# Fitting a nanobody to a HIT-type domain

A small, cysteine-rich protein gives a binder little room for burying side chains. The HIT-type domain-containing protein from Thermoproteaceae presents a short helix flanked by loops, where nonpolar groups, charges and backbone lie close together. The chemical problem is to cover the greasy parts without leaving polar groups stripped of water and unpaired.

Target sequence: MVKCYVCGFEEAEYKCPRCGRWVCRHDWAGRHCAACEATLCRICGERFSISTCAKCGRPVCEKCSVRRGLIRICKFCLESSVY

Starting nanobody: EVQLLESGGGEVQPGGSLRLSCAASGFTFSLGKVSWYRQAPGKQREWVSTIFVLGRTTYAESVKGRFTISRDNAKNTLYLQMSSLRAEDTAVYYCAARDFSRLLLIYSGGRSSDYWGQGTLVTVKP

Every structure and every effect on binding described here is predicted by computation rather than measured. Residues are numbered sequentially along each chain, with no antibody scheme, and belong to the nanobody unless labelled as the target's. Each variant is made from and compared with the baseline, the best design up to that point.

## CDR1 and CDR3 at the edges of the site

L31→I ranks about level with the starting design, which remains the baseline. In CDR1, leucine rests against target P59, whereas isoleucine only grazes target R42. Nearby, V53 picks up target E37 and R42 as L54 lets go of that arginine. Leucine's contact with the proline seems either minor or easily compensated.

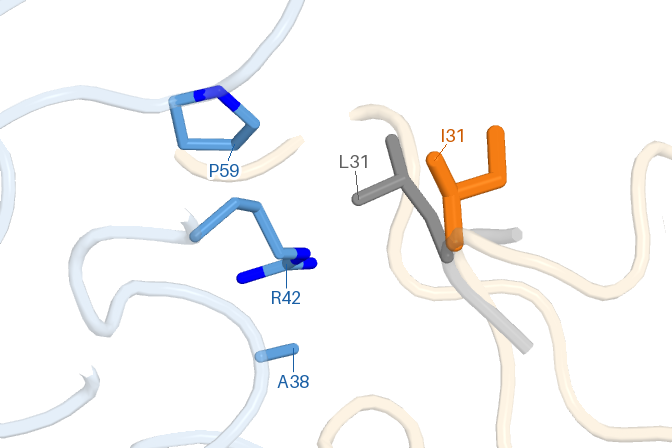
L31→I is shown with the old side chain in gray, the new one in orange and target A38, R42 and P59 in blue. Each close-up shows one of several predicted models, with close polar atoms joined by dashes; the text goes by what most predictions agree on, which may be fewer bonds.

G110→V, in CDR3, leaves predicted affinity essentially unchanged and is not kept. Both residues merely brush target Y5. Elsewhere, K33 loses its hydrogen bond to the backbone of target H26, and R98 trades a salt bridge with target D27 for a hydrogen bond to the backbone of target V6. These polar contacts can apparently rearrange at little net cost.

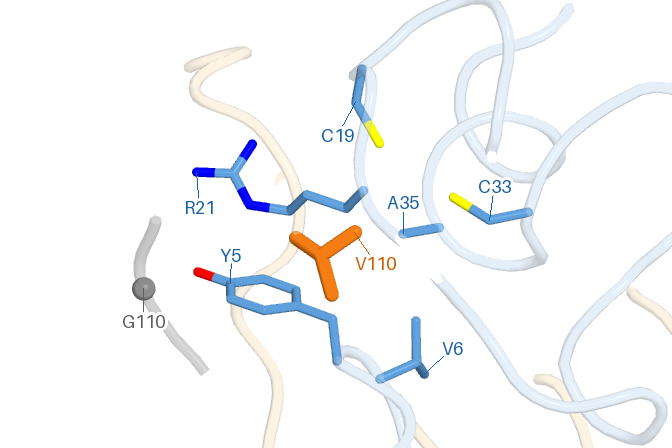
G110→V is shown near target Y5, V6 and R21, with the old binder laid onto the new pose.

## CDR2 and its neighboring loops

R56→T/S108→L/S112→P is expected to enhance affinity and becomes the baseline. In CDR2, R56 hydrogen-bonds to the backbone of target W28 and lies against target A29 and G30, while the shorter threonine only skims target A29 and E37. In CDR3, position 108 stays on the fringe of target Y5, but P112 settles onto target V6, which serine hardly reaches. R111 also gains a hydrogen bond to the backbone of target C7. Proline may steady the loop in a useful shape, though no swap can be credited individually.

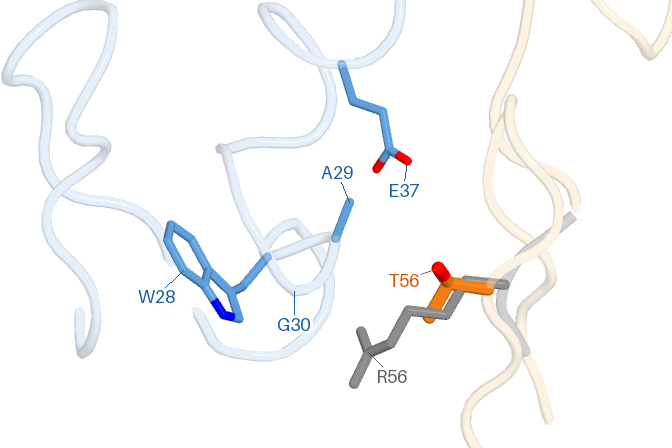
R56→T is shown beside target W28, A29, G30 and E37.

F52→Y/L54→G/T56→R ranks far lower and is set aside. In the baseline, F52 sits among target D27, W28, A29 and A34, and L54 meets target E37, L40 and G45. The variant cannot be placed reliably on the target, so its contacts are unknown. Tyrosine adds a hydroxyl that needs a partner, glycine loosens the backbone and arginine restores bulk, and any of these CDR2 changes could contribute.

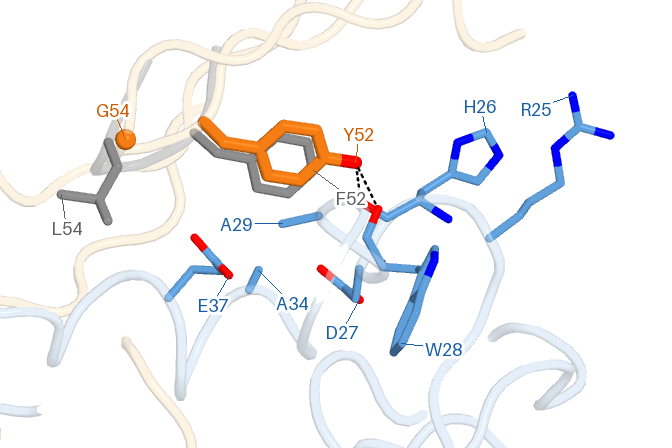
F52→Y and L54→G are shown with target D27, W28, A29, A34 and E37.

L31→Q/F52→I/L108→W is expected to reduce affinity sharply, so the baseline stands. No dependable binding arrangement emerges. L31 and L108 have only glancing contacts beforehand, which casts suspicion on replacing the flat ring of F52 with a branched side chain. With the swaps made together, that remains an inference.

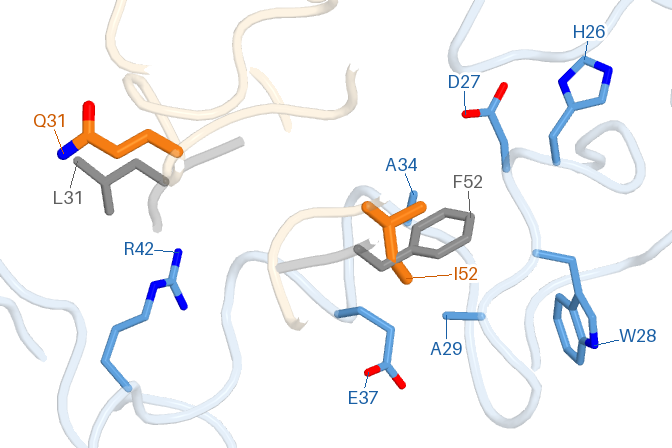
F52→I and L31→Q are shown with target D27, W28, A29, A34 and R42.

V53→W ranks lower and is dropped. Valine contacts target A38 and R42. Tryptophan keeps both and spreads onto target A34 and E37, while its neighbor L54 loses contact with that glutamate. The large ring may disturb how CDR2 sits against the helix, a reminder that touching more of the target need not improve a design.

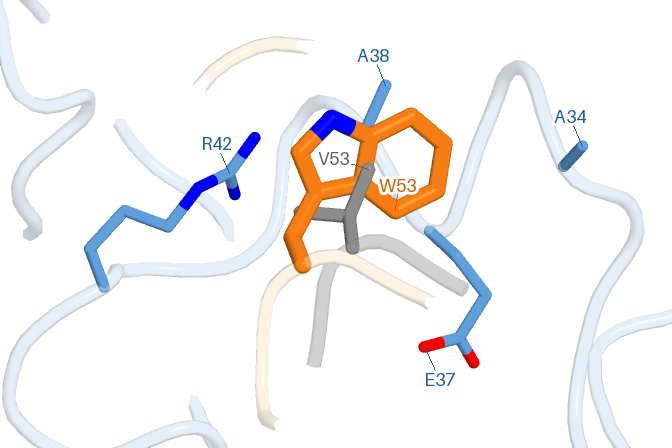
V53→W is shown against target A34, E37, A38 and R42.

## Polar contacts with the target's loops

R111→Y is expected to reduce affinity, and the arginine stays. This CDR3 residue lies against target C7 and hydrogen-bonds to its backbone, whereas tyrosine finds no lasting contact. Framework residue W47 gains contact with target R25, and L104 replaces L103 against target T39, without making up the difference. A rigid ring probably cannot imitate arginine's flexible reach toward the backbone.

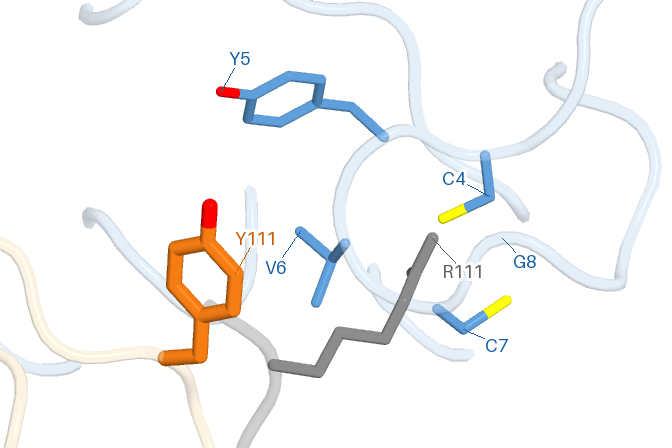
R111→Y is shown beside the target loop from C4 to G8.

With K33→A/F100→P/R111→K, the design ranks far lower, and none of the swaps is kept. In the baseline, K33 forms a salt bridge with target D27 and a hydrogen bond to the backbone of target H26, while F100 covers target V6, A34, A35 and A38. Alanine removes the charge, proline removes the aromatic ring and constrains CDR3, and lysine alters the group that bonds to target C7. The resulting complex is too uncertain to show which loss matters most.

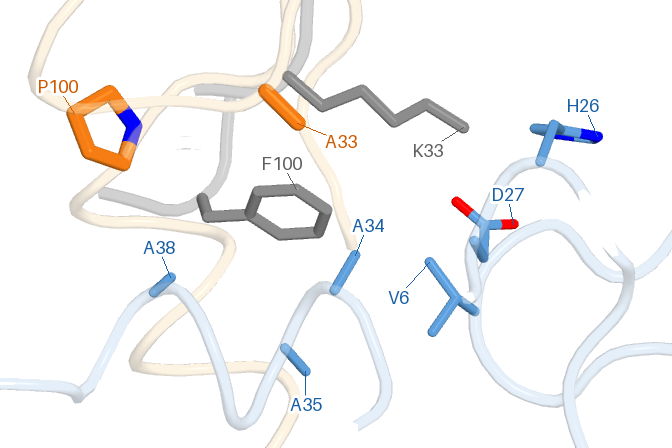
F100→P and K33→A are shown with target V6, H26, D27, A34, A35 and A38.

R111→Q ranks lower, leaving the baseline as it is. Glutamine can donate hydrogen bonds, yet it loses the hold on target C7 and finds no stable substitute. Together with the tyrosine result, this suggests that polarity alone is insufficient, and that arginine's length or charged tip suits this loop.

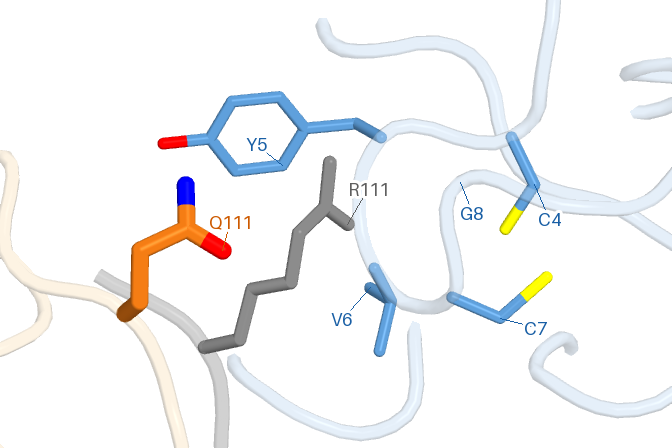
R111→Q is shown with target C4, Y5, V6, C7 and G8.

K33→Q makes no clear difference to predicted affinity, so lysine is retained. Glutamine replaces the salt bridge to target D27 with a hydrogen bond and gives up the bond to target H26. Meanwhile, R111 shifts its hydrogen bond from the backbone of target C7 to that of target Y5, and F100 leaves target V6. A neutral partner for the aspartate appears adequate here, perhaps because R98 still supplies positive charge nearby.

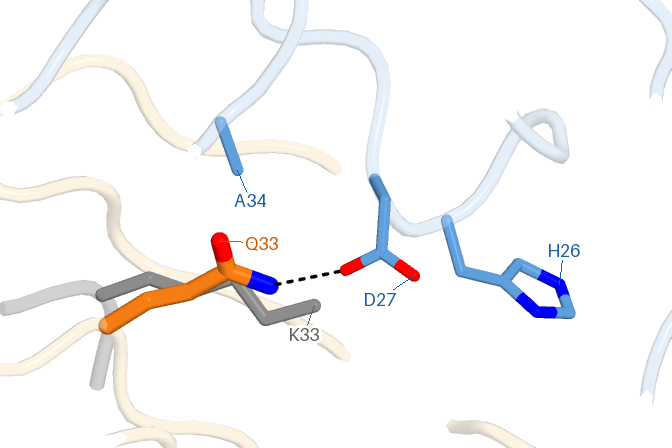
K33→Q is shown with target H26, D27 and A34.

## The target's helix and nearby strands

L31→W ranks higher and is carried into the baseline. Leucine at this stage only grazes target R42 and P59, while tryptophan lies against P59, with no other contacts gained or lost. Aromatic faces pair well with proline rings, and the broad indole plausibly offers a fit that neither leucine nor isoleucine can provide.

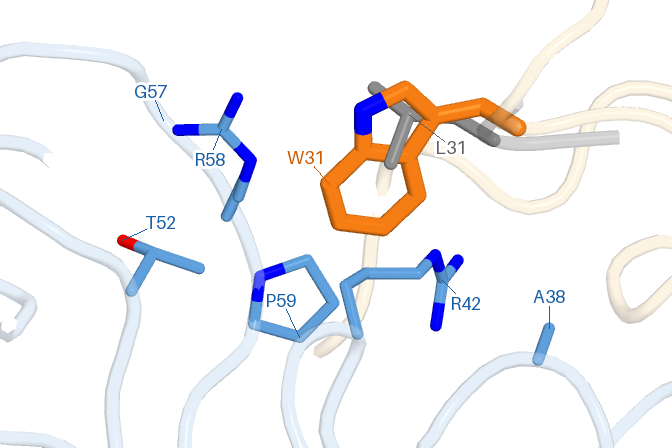
L31→W is shown near target A38, R42, R58 and P59.

W31→L/L103→I/Y107→L is expected to reduce affinity and is not adopted. Back at position 31, leucine has no consistent contact with the target. In CDR3, I103 keeps leucine's contact with target T39 and adds target P59, while L107 meets target T39 in place of tyrosine's faint touch on target R21. Undoing the favorable tryptophan is a likely cause, although the CDR3 swaps may share in the loss.

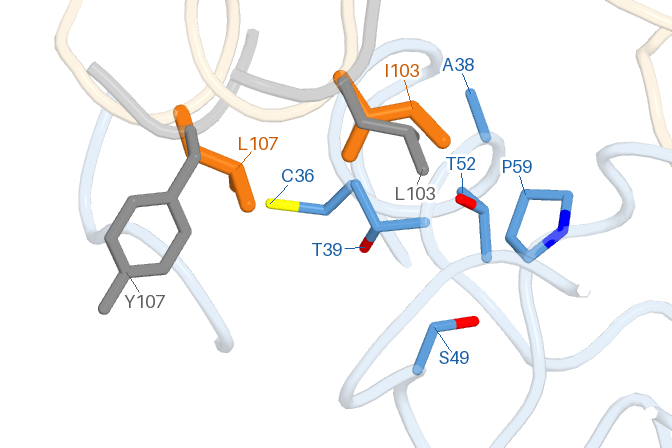
L103→I and Y107→L are shown with target C36, A38, T39 and P59.

F52→Y/L54→W/R98→Y ranks far below the baseline and is discarded. Beforehand, F52 contacts target W28, A29 and A34, L54 contacts target E37 and L40, and R98 rests on target C7 while pairing with target D27. The variant has no trustworthy placement. Crowding in CDR2 and the loss of a positive charge in CDR3 are both plausible explanations.

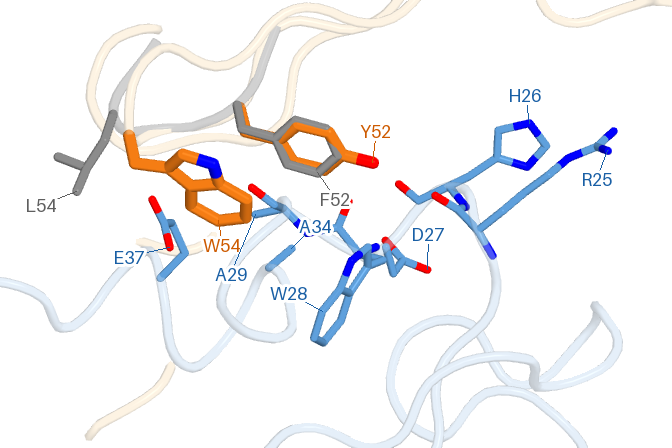
L54→W and F52→Y are shown near target D27, W28, A29, A34 and E37, with the variant laid onto the earlier design's pose.

L54→A is expected to enhance affinity greatly and gives the new baseline. Leucine leans on target E37 and L40. Alanine instead contacts target E37 and R42, and the backbones of V53, A54 and G55 all form new hydrogen bonds to that glutamate. F52 now reaches it too, although F100 loses target A38 and L103 loses target T39. The likely explanation is that a smaller side chain lets CDR2 draw close enough for its main chain to engage the helix.

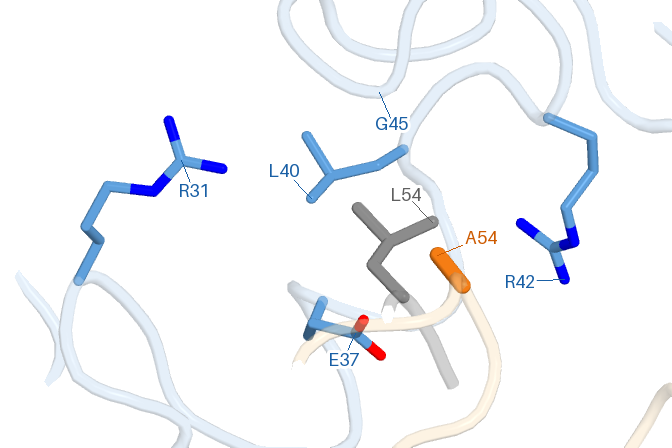
L54→A is shown with target E37, L40, R42 and G45.

Y107→M ranks about the same, and tyrosine remains. In this baseline, Y107 lies against target A35 and C36, hydrogen-bonds to the backbone of that cysteine, and uses its own backbone to bond to target R21. Methionine preserves the nonpolar contacts and the link to target R21. It loses the bond to the cysteine but gains a backbone bond to target Y5, so an aromatic ring seems optional here.

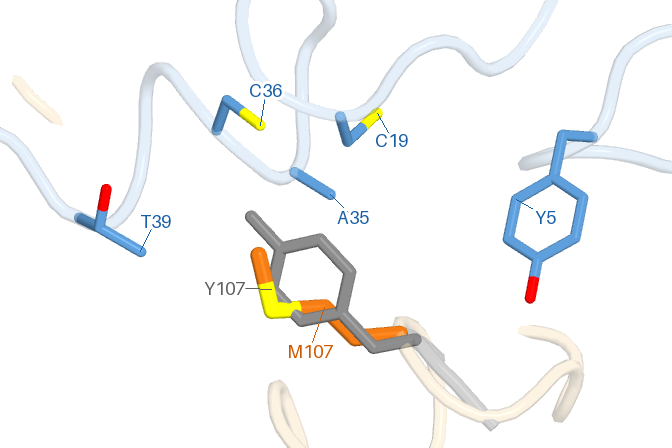
Y107→M is shown with target Y5, C19, A35, C36 and T39.

F52→K ranks far lower and is rejected. Phenylalanine spans target D27, W28, A29, A34 and E37, bridging loop and helix, and with lysine there is no convincing model of the complex. The acidic neighbors might seem to invite a positive charge, but this single swap suggests that the spot needs a broad nonpolar face. The earlier variants carrying tyrosine or isoleucine here are compatible with a specific preference for phenylalanine, without proving it.

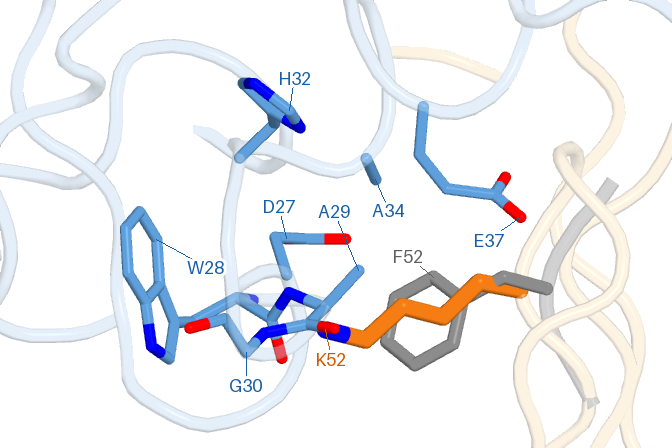
F52→K is shown among target D27, W28, A29, A34 and E37, with the variant laid onto the earlier design's pose.

K33→Q/A54→G/Y107→L is expected to reduce affinity greatly and is not carried forward. Q33 again holds only a hydrogen bond to target D27. L107 retains the backbone bond to target R21 but leaves target A35 and C36. G54 hardly reaches the target, and the backbone hydrogen bonds from positions 53 through 56 to target E37 disappear, though F100 regains target A38. Since K33→Q alone is neutral in an earlier baseline, a floppier CDR2 or poorer coverage at position 107 is the likelier cause.

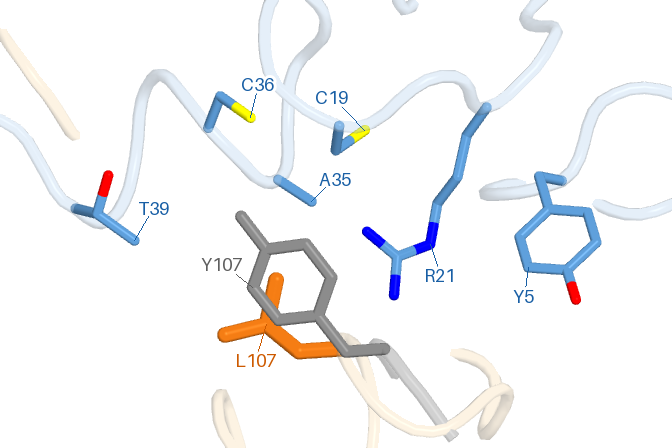
Y107→L is shown with target Y5, R21, A35, C36 and T39.

## The interface as a whole

The best design overall carries L31→W/L54→A/R56→T/S108→L/S112→P. It ranks far higher than the starting nanobody, and its interface is predicted with confidence.

Final nanobody: EVQLLESGGGEVQPGGSLRLSCAASGFTFSWGKVSWYRQAPGKQREWVSTIFVAGTTTYAESVKGRFTISRDNAKNTLYLQMSSLRAEDTAVYYCAARDFSRLLLIYLGGRPSDYWGQGTLVTVKP

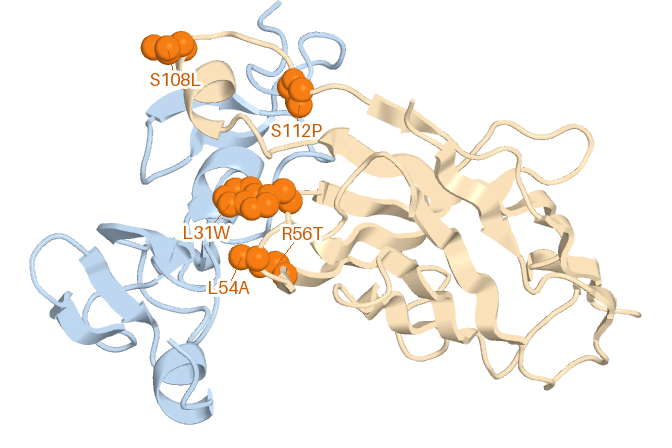
The whole final complex is shown with the target in pale blue, the binder in pale orange and the side chains that differ from the start as orange spheres.

The predictions favor a binder that brings CDR2 close to the target's helix. Phenylalanine at 52 covers the surface between that helix and the target loop around W28. Alanine at 54, with a compact valine at 53, appears to let the backbone bond to target E37, which T56 also engages. In CDR1, the predictions favor tryptophan at 31 against target P59, and accept either lysine or glutamine at 33 opposite target D27.

In CDR3, they favor arginine at 111 along the target loop from Y5 to G8, and tyrosine or methionine at 107 over target A35 and C36. R98 pairs with target D27, F100 and L103 give the helix nonpolar cover, and P112 meets target V6, although no variant isolates their contributions.

The predictions disfavor lysine at 52, extra bulk at 53 or 54, and tyrosine or glutamine at 111. Glycine at 54 also warrants caution, since it appears only in combined variants that rank far lower. In these models, the target rewards a large side chain beside its P59 and a small one where the binder's backbone approaches its E37.